# Side-chain changes in a nanobody designed against cytochrome-b5 reductase

The target, cytochrome-b5 reductase from Thripinae (possibly a single domain of it): MYRPNAEAGFPDGGKMSKVLDALKPGDKIDARGPTGRFFYRGNGKLAFKKDKKDPEPTVFHDVKKVIMLAGGSGITPMLQLIKHVVGDPTDDTKLELLFANKSEEDIMLRDQLEALAAKHPDQLKIWYTVDKAPAGWAYSQGFISADMIKQHLSPAAADTFVFLCGPKPMIQHACAPALKALGFPEDRIHKF

The starting nanobody, numbered sequentially along its chain: EVQLVESGGGLVQAGGSLRLSCAASGFTIINAHSYWYRQAPGKEREWVAAIFLSGYIVYADSVKGRFTISRDNSKNTVYLQMNSLKPEDTAVYYCNVRRYLGRFRYDNYWGQGTQVTVSS

The two are predicted to dock like this:
Amino acid sequence: MYRPNAEAGFPDGGKMSKVLDALKPGDKIDARGPTGRFFYRGNGKLAFKKDKKDPEPTVFHDVKKVIMLAGGSGITPMLQLIKHVVGDPTDDTKLELLFANKSEEDIMLRDQLEALAAKHPDQLKIWYTVDKAPAGWAYSQGFISADMIKQHLSPAAADTFVFLCGPKPMIQHACAPALKALGFPEDRIHKF
Amino acid sequence: EVQLVESGGGLVQAGGSLRLSCAASGFTIINAHSYWYRQAPGKEREWVAAIFLSGYIVYADSVKGRFTISRDNSKNTVYLQMNSLKPEDTAVYYCNVRRYLGRFRYDNYWGQGTQVTVSS
């Protein structure tokens, strides 16, 4: 049976015009990171304190895309956010993950990540990079770079927010310089 | 001119087996994620199995251990072997192939579907 617009009939896609509901105390993610506390309130509503002395969380609404740059065990808070977003059928926020590891066998939580991507292929997209690639490796090789981000992730945009979590050298020497070179605004980047 | 054509559906008694095929023409499945979905009457389409461009395979919990996805790049074909079929497996089964173009963009191809009916 031919479907003239198969993606319009695809049930796991987001409802693009869905109005954000007010967050309830039980609906948010409260996660601490090295640069402050992060709250995800659903449907692209984000709140965080940029430093411990900030008396009022900075709030962003209408975020439509979240980019996640993760290394090693830094995937853990990313998976928590991913599960929360894709587990809510009313949340149409798009998720992009670039996950860096030393080798293919070092990719943590891969079964869960790949299953979520398969179940929500229009909402969650995953790219990998490894330092030591096996023969026939289908993803990237090497440290995260501006070229890698440009080739595989969405460009900087007003509705895009970036999360970083991983080894300090990756964040400081790879991710942050690359994001700056590509025009990602610092006020839309959060380190876990 | 791109096509995905499913075949191998039919009527089978509970406990039986079927093998679905999804043949691609007009493009190669090598640099693509390949998926099987199914849709029962009155229900939303649901994911069943995936084989990613890397060769990594995942299954929905409801079919794990009973279904096997595979592909043959030389025949440009994706398969779904379905064993120990249950009446709740009754659905139209759809093949979906997403060929990677960079920047998380994909050419997204769907087959027409093949009916699987499992009688009790």

All structures and binding outcomes described here were predicted by a model, and none was measured.

## 1. R98K

The complex with the R98K variant was predicted to be far weaker than that with the starting design, the first baseline. Arg98, in the binder's CDR3, had packed against target Pro121 and formed a salt bridge with Asp122. The variant could not be placed reliably, and the change was dropped. Lysine keeps the charge, so the site may also need arginine's reach or its flat guanidinium group.

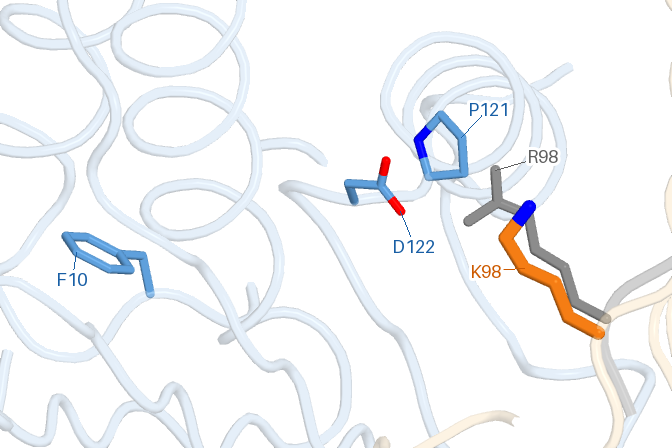
R98K near target Pro121 and Asp122, with the old side chain gray, the new one orange and the target's residues blue. Dashes in these pictures mark polar contacts in a single prediction; the text counts only contacts that most of the models share.

## 2. S54D

With S54D, the binder was predicted to bind more avidly, and this candidate became the baseline. Ser54 in CDR2 had rested against target Tyr139. Aspartate kept that contact and added a salt bridge to Arg110, which probably outweighed the repulsion from nearby target Glu104. Elsewhere, binder Tyr37 gained a hydrogen bond to the backbone of target Ala118, while binder Tyr35 and Phe52 lost their packing against Pro121 and Ala118, respectively.

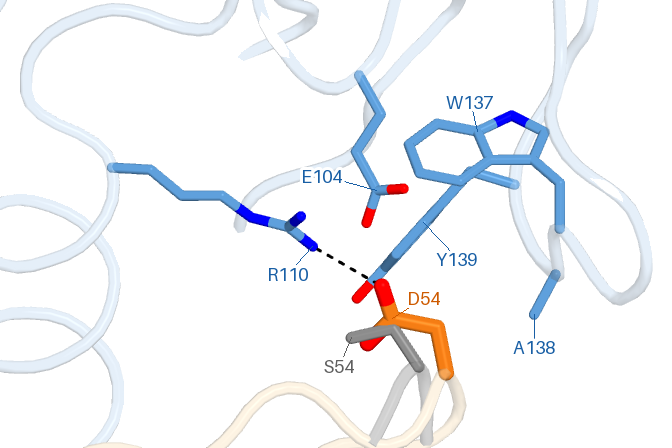
S54D among target Glu104, Arg110 and Tyr139.

## 3. Y35W+R98N+Y100L+R103M

By the model's reckoning, Y35W+R98N+Y100L+R103M was a much weaker binder than the baseline, and it was set aside. Binder Tyr35, in CDR1, had lain against target Ala118. In CDR3, Arg98 had paired with target Asp122, Tyr100 had hydrogen-bonded to His152, and Arg103 to the backbone of Lys150. The new CDR3 side chains could not reproduce the salt bridge or the hydroxyl's bond, but with four changes and no dependable pose, none could be singled out.

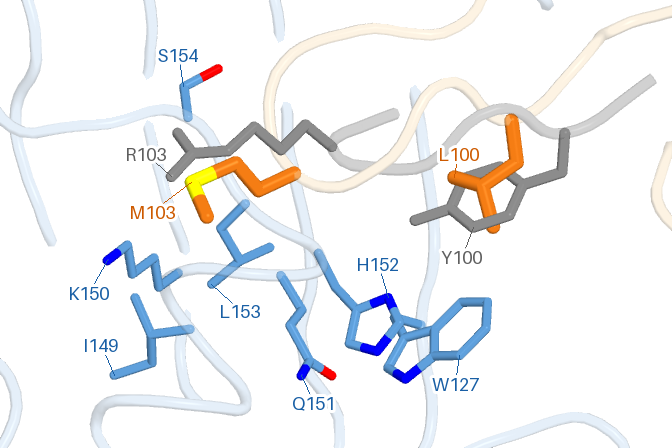
R103M and Y100L beside target Trp127, Lys150, Gln151 and His152.

## 4. L53I

The complex with the L53I variant was predicted to be about as tight as the baseline's. Both isomers packed against target Ala138 and Tyr139, suggesting that this CDR2 position was indifferent to where the side chain branched. Leucine stayed.

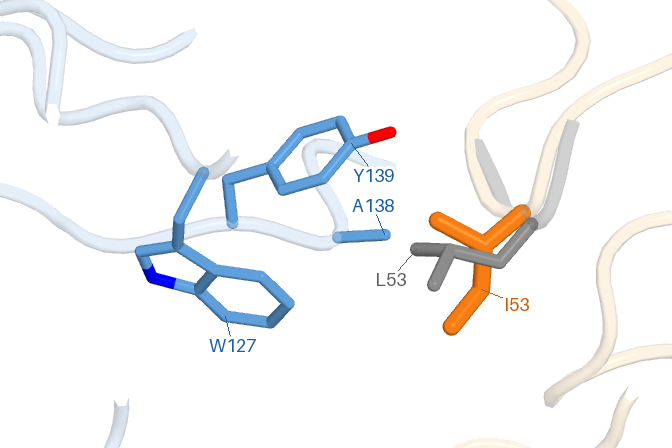
L53I beside target Trp127, Ala138 and Tyr139.

## 5. F104M

With F104M, the binder was expected to hold the target more avidly, and the change was carried forward. Phe104 in CDR3 had packed against target Glu96, Lys125, Ile126, Trp127 and Leu153, with its backbone hydrogen-bonded to Lys125. Methionine preserved all of this and made a backbone hydrogen bond with His152, while binder Leu53 shifted from target Ala138 to Trp127. A flexible hydrophobic chain may have fitted this largely strand-built site more comfortably than a rigid ring.

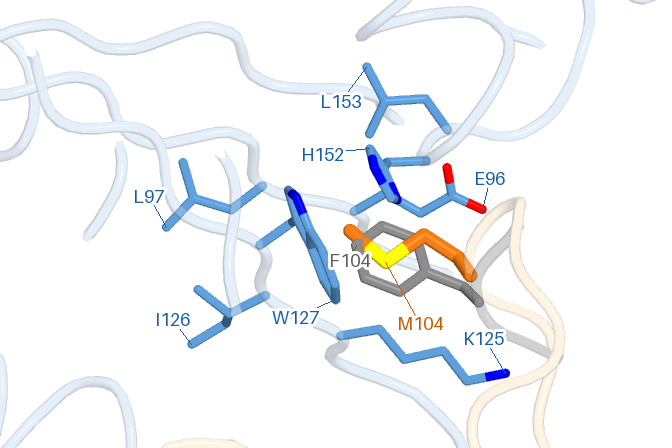
F104M among target Glu96, Lys125, Ile126, Trp127, His152 and Leu153.

## 6. L53Y+Y56F+R103K+Y106F

The model rated L53Y+Y56F+R103K+Y106F a far weaker binder than the baseline, which stood. In CDR3, Lys103 and Phe106 kept their predecessors' contacts. In CDR2, Tyr53 gave up target Trp127 and Tyr139 for packing and a backbone hydrogen bond at Ala138. Binder Phe56 still lay against target Arg110 and Glu114 but lacked the hydroxyl that had bonded to Asp111. The CDR2 changes were thus the likelier causes, although neither was tested alone.

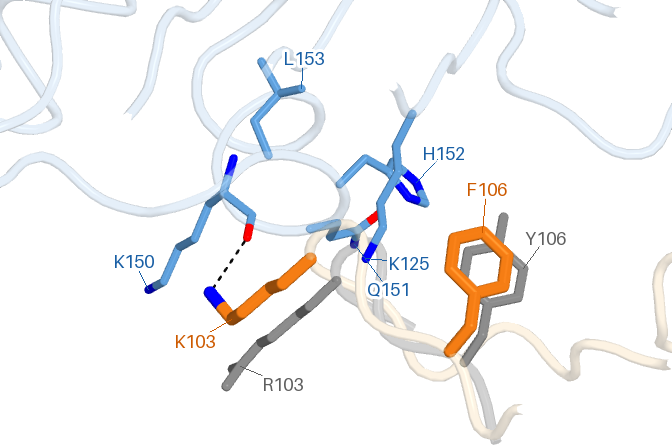
R103K and Y106F near target Lys125, Lys150 and Gln151, with the old binder laid onto the new pose.

## 7. Y56E

The complex with the Y56E variant was predicted to be much looser than the baseline's, and tyrosine was retained. Binder Tyr56 had spread its ring over target Arg110 and Glu114 while hydrogen-bonding to Asp111. No trustworthy pose emerged for the variant. Glutamate removed the ring and would have brought negative charge close to two acidic target residues, either of which could account for the result.

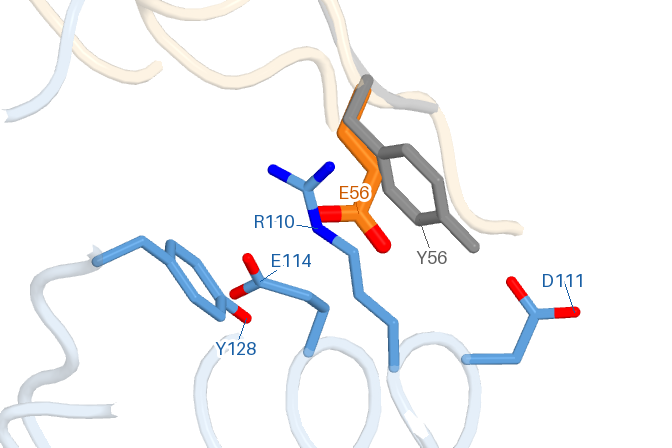
Y56E near target Arg110, Asp111 and Glu114, with the variant laid onto the earlier design's pose.

## 8. F52Y

With F52Y, the binder was predicted to bind less avidly, and the change was not kept. Phe52 in CDR2 had packed against target Glu114. Tyrosine did likewise and added hydrogen bonds to Glu114 and to the backbone of Ala118, while binder Leu53 slipped from target Trp127 to Ala138. The extra bonds do not explain a loss. Perhaps the longer side chain fitted awkwardly against the helix, or the bonds failed to repay the cost of displacing water.

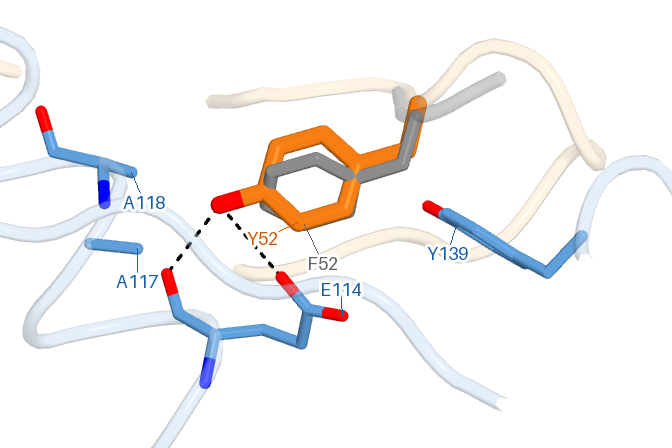
F52Y beside target Glu114, Ala117 and Ala118.

## 9. L53F+D54N+Y100R+Y106G

By the model's reckoning, L53F+D54N+Y100R+Y106G bound far more weakly than the baseline, and it was discarded. The changes removed the charge that paired with target Arg110, enlarged the residue lying on Trp127 and Tyr139, replaced the tyrosine bonded to His152, and stripped away the ring resting on Lys125. The model settled on no clear arrangement, so the loss could not be apportioned.

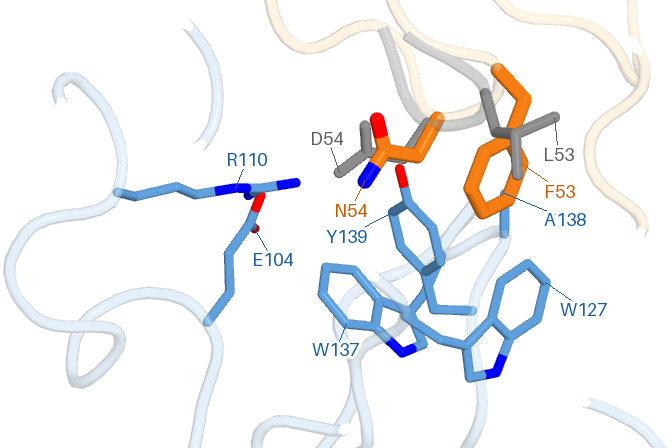
D54N and L53F near target Arg110, Trp127 and Tyr139, with the variant laid onto the earlier design's pose.

## 10. A32S+F52M+L53I+R103G

The complex with the A32S+F52M+L53I+R103G variant was predicted to be tighter, and all four changes entered the baseline. Position 32 in CDR1 made no lasting contact before or after. Binder Met52 took over the packing on target Glu114, and Ile53 lay against Ala138 and Tyr139. Binder Gly103 lost arginine's hydrogen bond to target Lys150 but kept the backbone bond with Gln151, which needs no side chain.

Binder Asp54 also gained contact with target Trp137, and Val58 with Asp111, while Met104 lost its bond to His152. L53I had been neutral on its own earlier, but the gain could not be assigned to any one change.

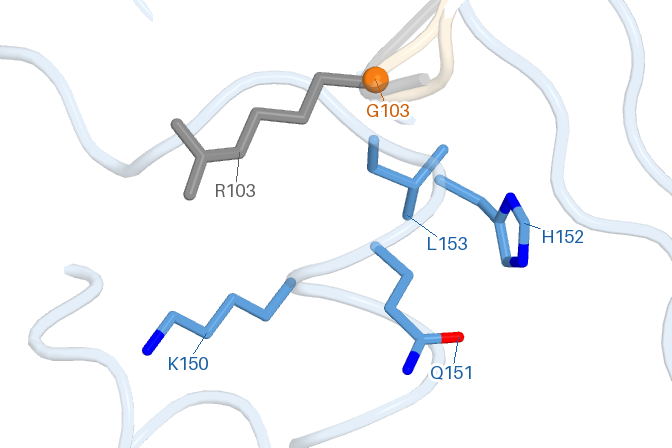
R103G beside target Lys150, Gln151 and His152.

## 11. Y35T+M52G+I57P+Y100R

With Y35T+M52G+I57P+Y100R, the binder was expected to bind less avidly, so the baseline remained. The smaller Thr35 and Gly52 lost the packing on target Ala118 and Glu114, and Pro57 lost isoleucine's glancing contact with Asp111. Binder Arg100, like tyrosine, lay on target Trp127 and bonded to His152, although Met104 parted from Trp127 and Asp54 from Trp137. Thinner packing was a plausible cause, as was proline's constraint on the CDR2 backbone.

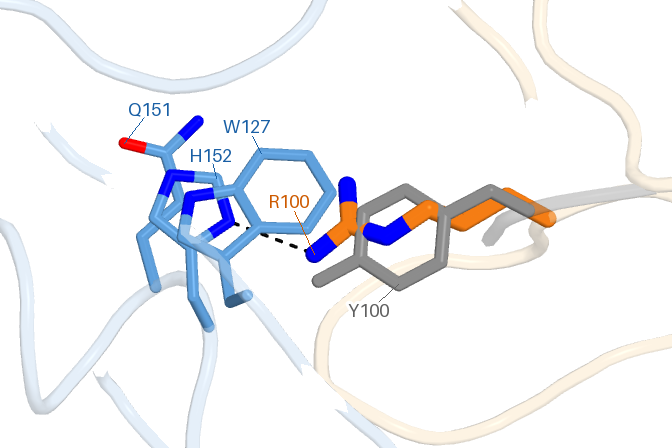
Y100R beside target Trp127, Gln151 and His152.

## 12. I53L

The model judged the I53L variant about as good a binder as the baseline, and isoleucine stayed. Leucine exchanged target Ala138 for Trp127 while keeping Tyr139. The two isomers had now appeared interchangeable in two backgrounds, which suggested that L53I had contributed little to candidate 10.

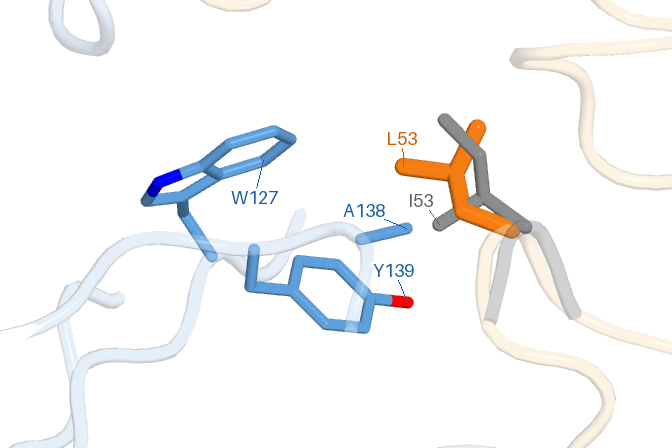
I53L near target Trp127, Ala138 and Tyr139.

## 13. D54L

The complex with the D54L variant was predicted to be less tight than the baseline's, and the change was rejected. Leucine packed against target Trp137, Ala138 and Tyr139 but could not form the salt bridge to Arg110. Binder Tyr35 and Met52 gained packing, whereas framework Tyr37 lost its hydrogen bond to target Ala118 and Trp47 lost contact with Ala115 and Ala118. Hydrophobic contact apparently did not make up for the charge pair and the framework's hold on the helix.

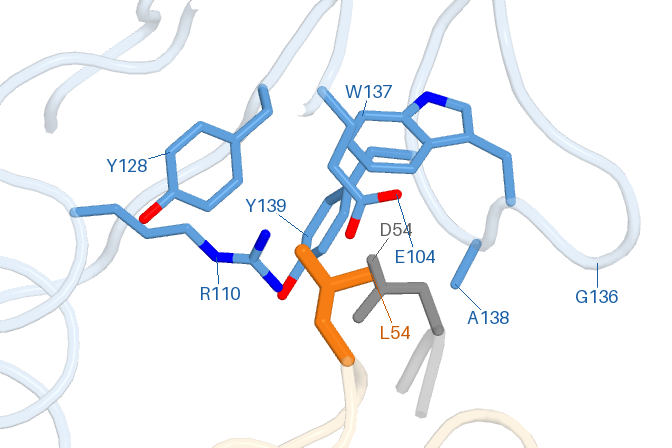
D54L among target Arg110, Trp137, Ala138 and Tyr139.

## 14. I57F

With I57F, the binder was predicted to bind much as before, and the change was not adopted. Both side chains only grazed target Asp111, so the added ring at this CDR2 position probably had little surface to work on.

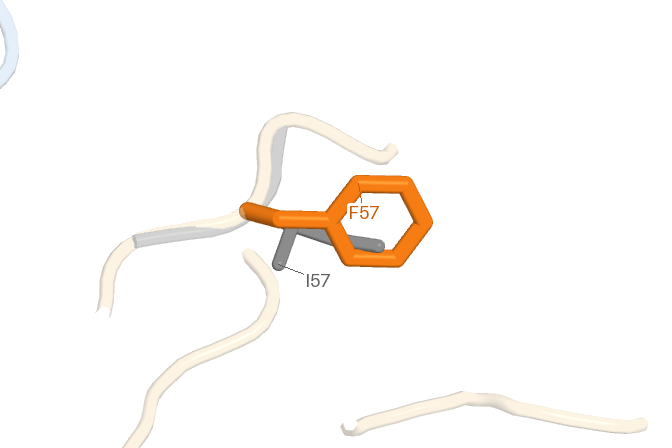
I57F, with no target residue close enough to be drawn.

## 15. D54N

By the model's reckoning, the D54N variant was a weaker binder than the baseline, and aspartate was kept. Asparagine hydrogen-bonded to both target Glu104 and Arg110 and stayed on Tyr139, though it left Trp137. Binder Met104 regained its backbone bond with target His152. Because asparagine is nearly the same shape as aspartate, this comparison pointed to charge: the salt bridge seemed worth more than neutral hydrogen bonds, even with Glu104 nearby.

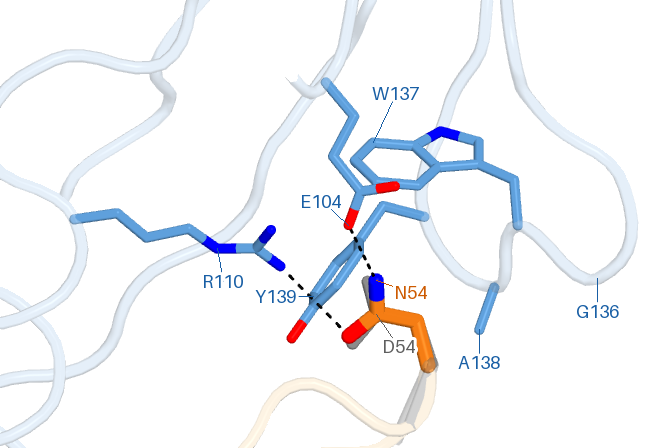
D54N among target Glu104, Arg110, Trp137 and Tyr139.

## 16. M52I

The complex with the M52I variant was predicted to be about as tight as the baseline's, and methionine remained. Isoleucine kept the packing on target Glu114 and reached Tyr139, while binder Asp54 lost contact with target Trp137. These small shifts may have offset each other.

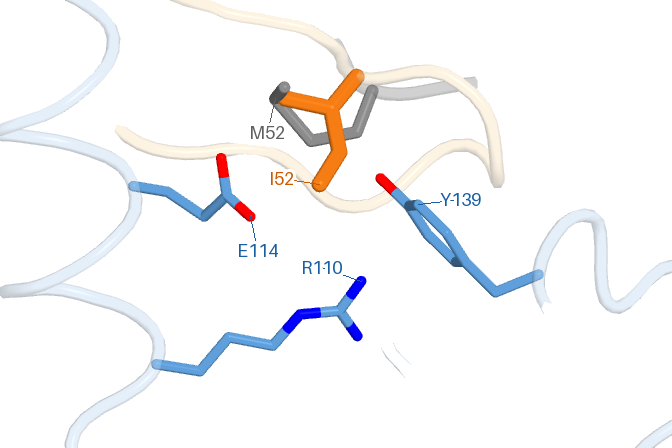
M52I beside target Arg110, Glu114 and Tyr139.

## 17. M52T

With M52T, the binder was expected to bind about as avidly as before, and the baseline was unchanged. Threonine, though smaller and more polar than methionine, still packed against target Glu114. Modest contact with the helix therefore seemed sufficient at this position.

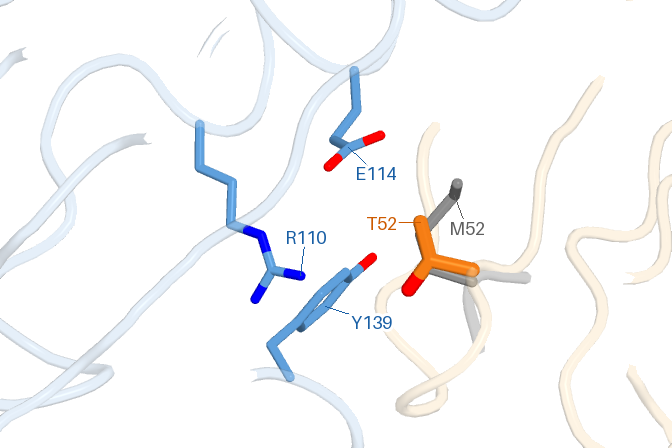
M52T near target Arg110, Glu114 and Tyr139.

## The best design and what the target favors

Candidate 10 was the best overall. It carried A32S+F52M+L53I+S54D+R103G+F104M, had a confidently modelled interface, and was predicted to bind far better than the starting design.

Its sequence: EVQLVESGGGLVQAGGSLRLSCAASGFTIINSHSYWYRQAPGKEREWVAAIMIDGYIVYADSVKGRFTISRDNSKNTVYLQMNSLKPEDTAVYYCNVRRYLGGMRYDNYWGQGTQVTVSS

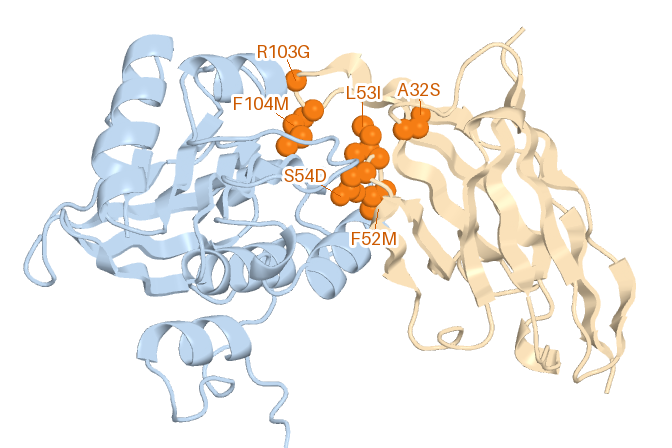
The final complex, with the target pale blue, the binder pale orange and the side chains that differ from the start as orange spheres.

The predictions favored specific partners for the target's charged residues. Binder position 54 did best with aspartate facing Arg110, ahead of serine, leucine and asparagine. Position 98 called for arginine opposite Asp122, where even lysine fared much worse. Position 56 favored tyrosine, with its ring on Arg110 and its hydroxyl bonded to Asp111.

Packing and backbone bonds carried the rest of the modelled interface. Methionine was preferred to phenylalanine at binder position 104, against target Lys125 to Trp127. Binder Tyr35, Tyr37 and Trp47 covered the helix around target Ala118, Tyr100 lay on Trp127 and bonded to His152, and Tyr106 rested on Lys125, although none of these was varied alone. Other positions were more tolerant: 53 accepted leucine or isoleucine, 52 accepted methionine, isoleucine or threonine, 57 accepted isoleucine or phenylalanine, and 103 kept its backbone bond to target Gln151 even as glycine.

The predictions argued against neutralizing position 54, replacing Arg98, putting glutamate at 56 or placing tyrosine at 52. They favored keeping the salt bridges and close packing, and gave no assurance that extra hydrogen bonds would strengthen binding.